# Reshaping a nanobody against a DUF3168 protein

Let me begin with a methionine. It sat on a helix of our target, a DUF3168 domain-containing protein, offering a flexible, greasy side chain amid acids and arginines. Our binder was a nanobody, numbered here sequentially rather than by an antibody scheme.

The target sequence: MSSLIVEQRDRLAMRLRETLGGMAAVVTDDAQKARPQADRIAVLIEWPDIDYPTWGNDPETTWRVDLIAGTMATQARSLETIGKALDLIAGTDLCVIQARAVTFTLSGVGDLSAYQLTINPSDL

The starting nanobody: QVQLQESGGGLVQAGGSLRLSCAASGNTSGIDFMGWYRQAPGKEREFVAGILRSVTDYADSVKGRFTISRDNAKNTVYLQMNSLKPEDTAVYYCAAFNFDSPEEYWGQGTQVTVSS

Here is the predicted structure of the unmutated complex.
Amino acid sequence: MSSLIVEQRDRLAMRLRETLGGMAAVVTDDAQKARPQADRIAVLIEWPDIDYPTWGNDPETTWRVDLIAGTMATQARSLETIGKALDLIAGTDLCVIQARAVTFTLSGVGDLSAYQLTINPSDL
Amino acid sequence: QVQLQESGGGLVQAGGSLRLSCAASGNTSGIDFMGWYRQAPGKEREFVAGILRSVTDYADSVKGRFTISRDNAKNTVYLQMNSLKPEDTAVYYCAAFNFDSPEEYWGQGTQVTVSS
């Protein structure tokens, strides 16, 4: 189980880096390392929800990915940057079910604008 | 710091093959991603193939023709390019990243030219 989930996380991380390129300052599953830069977002891959079916099918995963904007001082540019990132991701075969605007709180930084994607990665 | 050295580029006829190599040197202990990007004249740099730990991925345009592999003992990544097409003509860049870090390391590039 853990090796399958780790492989899915790594495939998701690779897809996000390949899609976003220089727009992403970091792609990580460690919330403390998800620190955006000027004009570069941070991408946080949250650990997935896992559904265990009652009959012999493999577990199903649902991943959440946070696209985290820069500082409050760059808020208008942050929406533009996140919007470009969303457009790029929408052009891929990642199965994005939903994108929800949220506030992401970083220790030592404060509240940052973010979009949380829900991804059903049947192909991961 | 990390230094990347590409080799293996050149001129080849369509349908031919090339094998690119990229050797990483320096402080490589934190590197978990290695891969290849390319930039054709007048176009933006695009992803070609990459390895993150044990997971590989390819751009749709090269799937089935290119194969990436890694020799961890030598800190070297290879790109086997088969069934080459003129649209594969580009400068190929090796890249190395840490998963959790904004630090990016790039090679100087190696030219691949595929003639009709």

The structures were predicted, and every effect I describe came from a model's score for the interface, not from measurement. That methionine was the target's Met14. Each mutant was made from, and compared with, the best design so far, which I call the incumbent.

## Valine 55 to tyrosine, aspartate 57 to glutamate, phenylalanine 99 to threonine

In the binder's CDR2, Val55 lay against the target's Glu7, Asp10, Arg11 and Met14, while Asp57 touched Met14 and paired with Arg15, close to Glu18. In CDR3, Phe99 rested on the target's Ala13, Val27 and Thr28.

This mutant was far inferior by the score, and the model could not place it reliably. Crowding at 55 or lost hydrophobic bulk at 99 could have been responsible, but the three changes could not be separated.

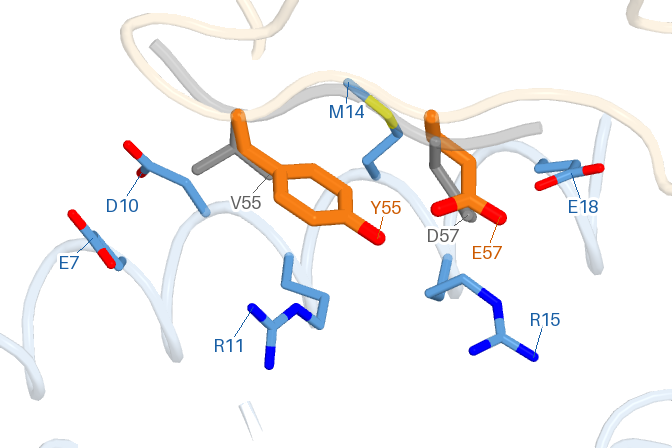
Valine 55 to tyrosine and aspartate 57 to glutamate near the target's Arg11, Met14 and Arg15, with old side chains gray, new ones orange and target residues blue. Dashes in these pictures mark polar contacts in a single prediction; the text follows the consensus of the predictions, so the two can differ.

## Aspartate 32 to threonine, glycine 50 to serine

The binder's Asp32, in CDR1, had no lasting contact, and Gly50, in CDR2, only grazed the target's Met14.

By the model, this pair was more likely to bind, and it became the incumbent. Ser50 hydrogen-bonded to the target's Glu18, while Thr32 stayed uninvolved. The binder's Phe33 also reached Arg17 and Glu18, although CDR3 lost touch with the target's Thr28. A small hydroxyl meeting a carboxylate was a plausible explanation, but serine was never tested alone.

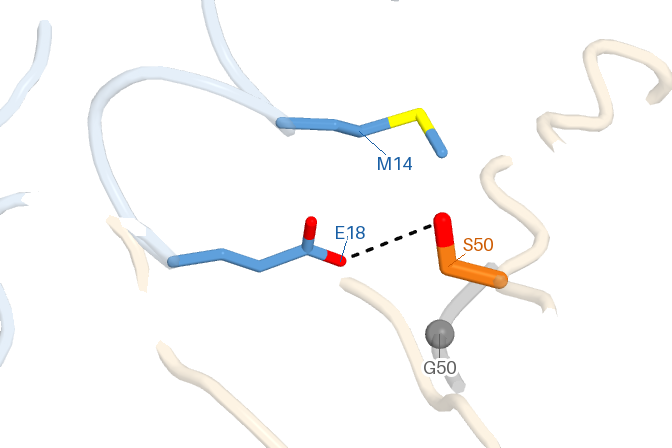
Glycine 50 to serine beside the target's Met14 and Glu18.

## Valine 55 to isoleucine, serine 101 to tyrosine

Val55 still touched four residues of the target helix. In CDR3, Ser101 made hydrogen bonds involving backbone with the target's Arg17 and Ala25.

The score rated this mutant far inferior. Ile55 kept only Arg11 and Met14, and Tyr101 traded its hydrogen bonds for contact with the target's Lys33. The binder's Asn98 and Phe99 lost their bonds to Arg17 too. Extra bulk at either position may have shifted the loops.

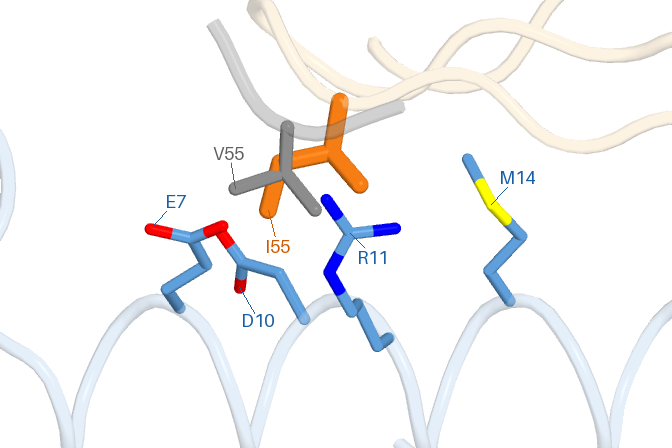
Valine 55 to isoleucine among the target's Glu7, Asp10, Arg11 and Met14.

## Leucine 52 to lysine, phenylalanine 97 to arginine, serine 101 to tyrosine

Leu52, in CDR2, covered the target's Asp10 and Met14. Phe97, in CDR3, leaned on Arg17 and Glu18, and Ser101 bonded to Arg17 and Ala25.

The model found this mutant much less likely to bind and gave no dependable pose. Two hydrophobic contacts had become positive charges beside an arginine-bearing helix, which may have hurt, though Tyr101 remained a suspect.

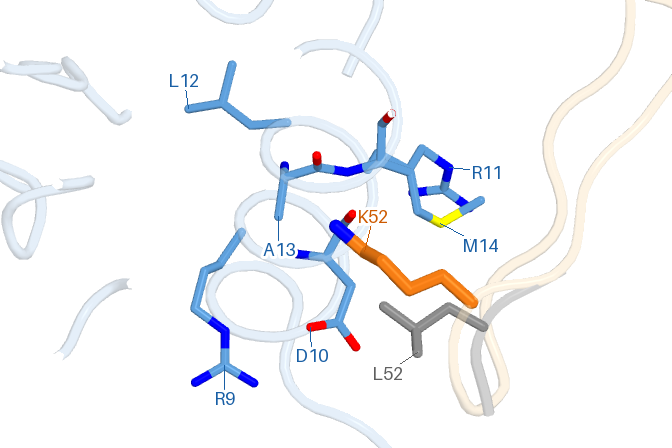
Leucine 52 to lysine, laid onto the earlier design's pose, near the target's Asp10 and Met14.

## Phenylalanine 33 to leucine

The ring of the binder's Phe33, in CDR1, contacted the target's Met14, Arg17 and Glu18.

Leucine proved superior by the score and was carried forward. It kept Met14 and Arg17 but released Glu18, and the binder's Phe99 lost a hydrogen bond to Arg17. Notice that fewer contacts scored better. Perhaps leucine's shape simply fitted the methionine and the arginine's carbon chain more comfortably.

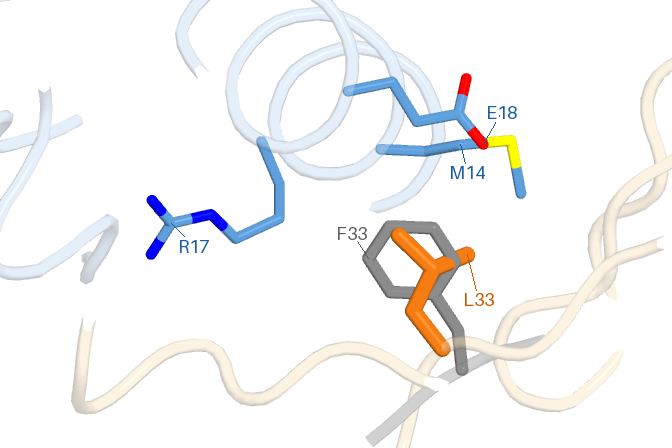
Phenylalanine 33 to leucine facing the target's Met14, Arg17 and Glu18.

## Arginine 53 to isoleucine, aspartate 57 to serine

Both CDR2 residues formed salt bridges, Arg53 with the target's Asp10 and Asp57 with its Arg15. Each also sat near a like charge, Arg9 and Glu18 respectively.

The result was far inferior by the score, with no trustworthy pose. Giving up both bridges probably cost more than relieving the repulsions returned, though neither change was isolated.

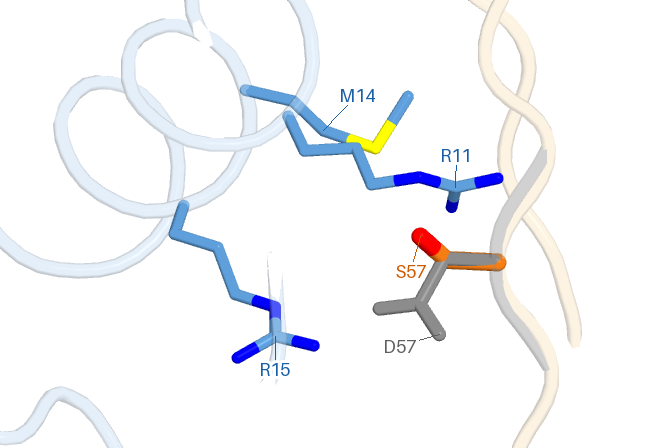
Aspartate 57 to serine, laid onto the earlier design's pose, near the target's Arg11, Met14 and Arg15.

## Leucine 52 to glutamate

Here a single change addressed the binder's Leu52, which lay over the target's Asp10 and Met14.

Binding became much less likely, by the model, and no convincing complex emerged. The probable reason was twofold: glutamate took hydrophobic cover away from the methionine and put a negative charge beside the aspartate.

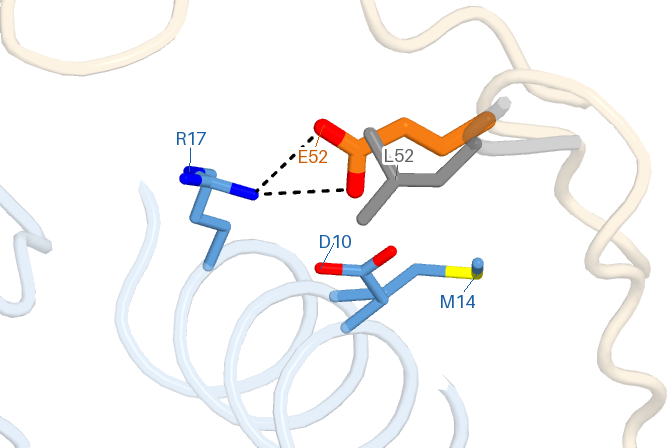
Leucine 52 to glutamate near the target's Asp10, Met14 and Arg17.

## Threonine 28 to isoleucine

The binder's Thr28, in CDR1, had no regular partner on the target.

The mutant was about level by the score, so the incumbent stayed. Isoleucine found no partner either, which presumably explained the indifference.

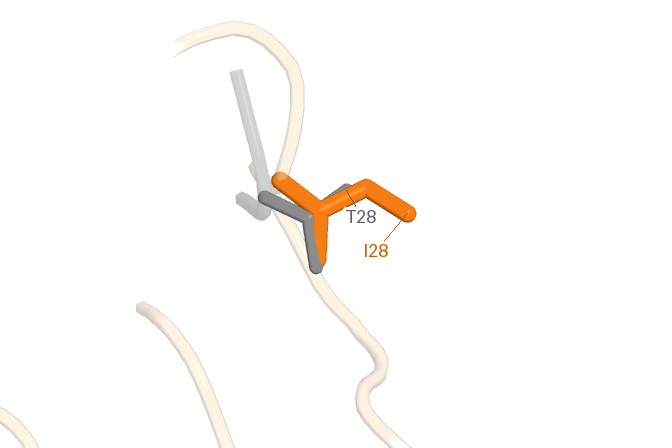
Threonine 28 to isoleucine, with no target residue close enough to draw.

## Leucine 52 to tyrosine, aspartate 100 to glutamate

Leu52 touched the target's Asp10 and Met14, while Asp100, in CDR3, formed a salt bridge with its Lys33.

By the score, this combination was inferior. Yet Tyr52 retained both contacts, Glu100 kept the bridge and added the target's Val26, and the binder's Glu104 bonded to the backbone of Gly22. The contacts did not explain the decline.

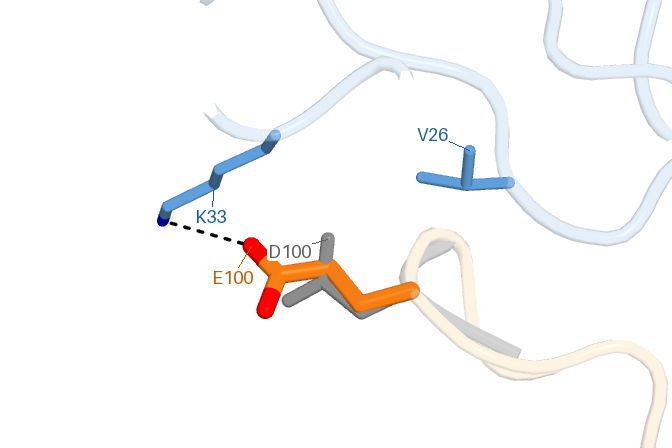
Aspartate 100 to glutamate beside the target's Val26 and Lys33.

## Threonine 28 to isoleucine, asparagine 98 to glutamate, glutamate 103 to aspartate

The binder's Thr28 and Glu103 had no persistent contacts. Asn98, in CDR3, made a hydrogen bond involving backbone with the target's Arg17.

The model judged this mutant more likely to bind, and all three changes entered the incumbent. Glu98 preserved that bond, and Ile28 and Asp103 made no steady contact, so the gain had no visible cause. Since Ile28 alone had been neutral, I suspect the CDR3 changes, perhaps through added negative charge near Arg17.

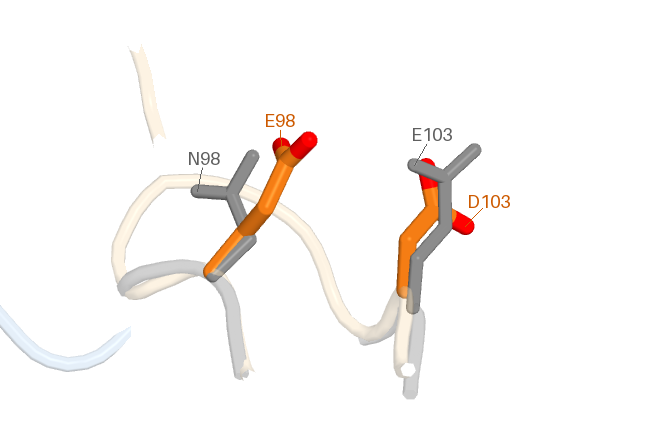
Asparagine 98 to glutamate and glutamate 103 to aspartate, with no target residue close enough to draw.

## Serine 54 to aspartate

Ser54, in CDR2, just brushed the target's Ser2 and Glu7.

The score hardly distinguished this mutant from the incumbent, and the change was dropped. Asp54 held no steady contact, suggesting that those glancing touches had contributed little.

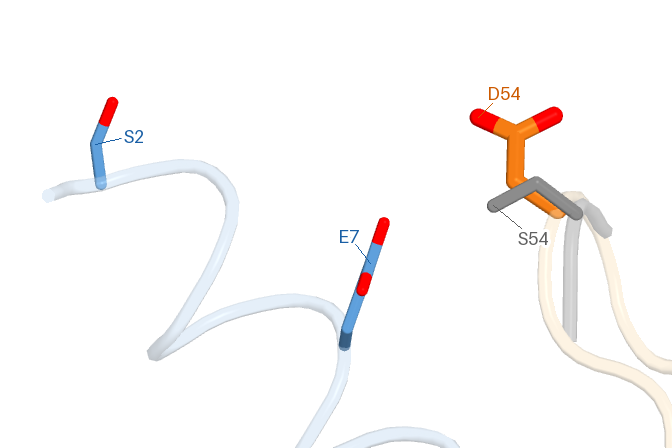
Serine 54 to aspartate near the target's Ser2 and Glu7.

## Serine 50 to tyrosine, phenylalanine 97 to leucine

The binder's Ser50 hydrogen-bonded to the target's Glu18, and Phe97 by now only skimmed Arg17.

This mutant came out far inferior by the score and could not be docked with confidence. A tyrosine ring may have been too large for a place that had accommodated glycine and serine, although Leu97 could have contributed.

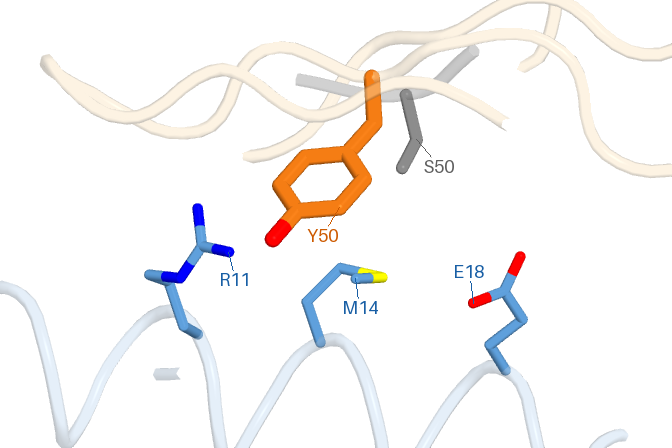
Serine 50 to tyrosine near the target's Arg11, Met14 and Glu18.

## Aspartate 57 to asparagine

In this incumbent, the binder's Asp57 no longer showed its bridge to the target's Arg15, but it remained near the negative Glu18.

The mutant was about as likely to bind, by the model, and was not kept. Asn57 hydrogen-bonded to Glu18, and the binder's Leu33 gained contact there too. Replacing a repulsion with a hydrogen bond looked attractive, but apparently this position then mattered little.

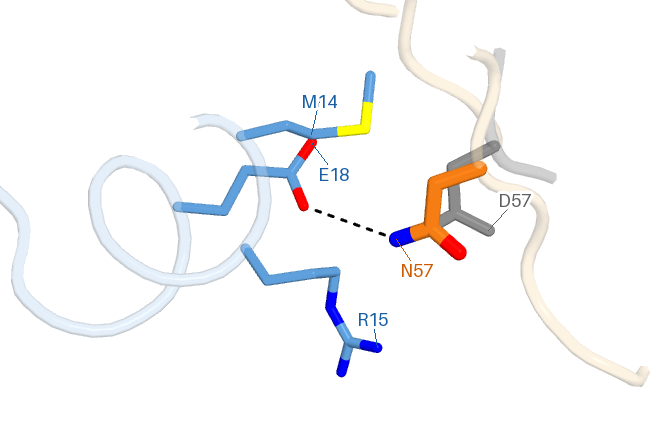
Aspartate 57 to asparagine near the target's Met14, Arg15 and Glu18.

## Phenylalanine 99 to glutamine

The binder's Phe99 nestled against the target's Ala13, Arg17 and Val27, and its backbone hydrogen-bonded to that of Val27.

Glutamine made binding far less likely, by the model, leaving no reliable pose. It could in principle have made the same backbone bond, so the ring's hydrophobic packing between helix and strand was probably what counted. That also fitted the earlier mutant containing Thr99.

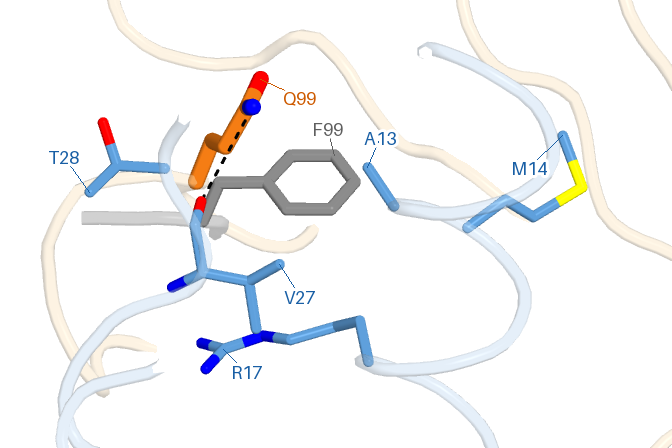
Phenylalanine 99 to glutamine near the target's Ala13, Arg17 and Val27.

## Serine 54 to glycine, valine 55 to isoleucine, serine 101 to asparagine

The binder's Ser54 grazed the target's Ser2 and Glu7, Val55 sat against Glu7, Asp10, Arg11 and Met14, and Ser101 bonded to Arg17.

The score put this mutant far below the incumbent, and its placement was uncertain. Once again, enlarging 55 and 101 together went badly, so I could not tell which mattered. Glycine may also have loosened CDR2.

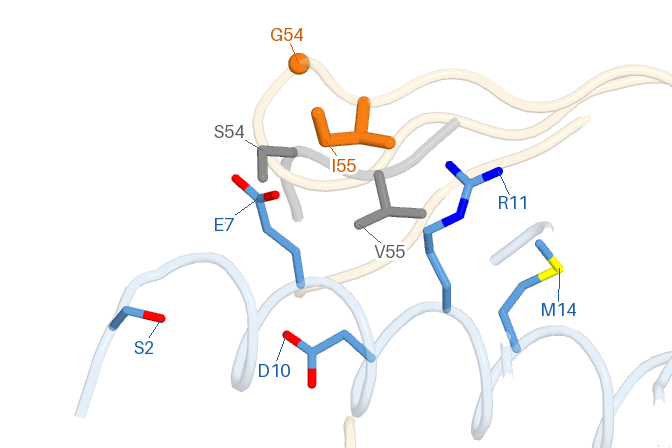
Valine 55 to isoleucine and serine 54 to glycine near the target's Glu7, Asp10, Arg11 and Met14.

## Leucine 33 to isoleucine

The binder's Leu33 rested on the target's Met14 and Arg17.

Its isomer was inferior by the score. Ile33 touched the same residues, but Met14 lost the binder's Val55 and gained Phe99. Branching nearer the backbone may have disturbed the packing around the methionine. With phenylalanine also trailing leucine, shape seemed to matter beyond hydrophobicity.

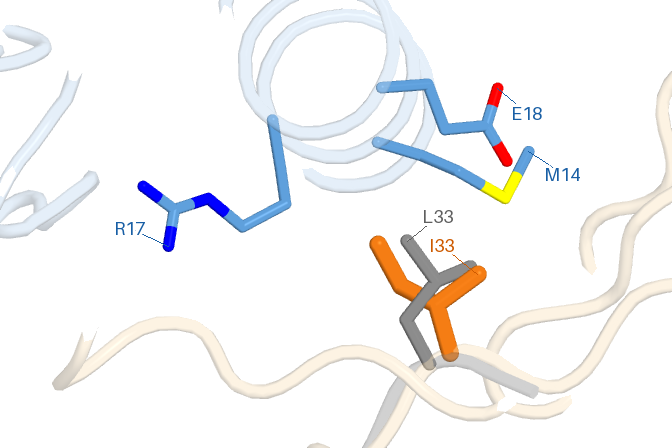
Leucine 33 to isoleucine facing the target's Met14, Arg17 and Glu18.

## What this target wanted

The best design carried Ile28, Thr32, Leu33, Ser50, Glu98 and Asp103. By the score it was far superior to the start, with a confidently predicted interface.

Its sequence: QVQLQESGGGLVQAGGSLRLSCAASGNISGITLMGWYRQAPGKEREFVASILRSVTDYADSVKGRFTISRDNAKNTVYLQMNSLKPEDTAVYYCAAFEFDSPDEYWGQGTQVTVSS

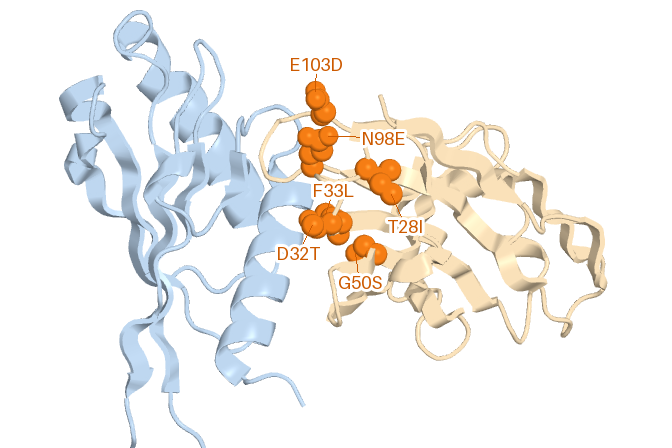
The whole final complex, target pale blue and binder pale orange, with side chains that differ from the start as orange spheres.

The predictions favored surrounding the target's Met14 with modest aliphatic side chains, the binder's Leu33, Leu52 and Val55, and laying the ring of Phe99 across Ala13, Arg17 and Val27. The single changes at 33, 52 and 99 gave the clearest evidence.

Around that core, the favored design kept polar partners, whose individual worth was less certain: Ser50 for the target's Glu18, Arg53 for Asp10, Asp100 for Lys33, and hydrogen bonds involving backbone from Thr56 to Arg11 and from Glu98 and Ser101 to Arg17. The binder's positions 28, 54 and 57 tolerated the single changes tried.

The model argued against an acid at 52, a polar side chain at 99 and phenylalanine or isoleucine at 33, and more tentatively against extra bulk at 50, 55 and 101. Throughout, it seemed to prefer a well-fitted hydrophobic core to simply having more contacts.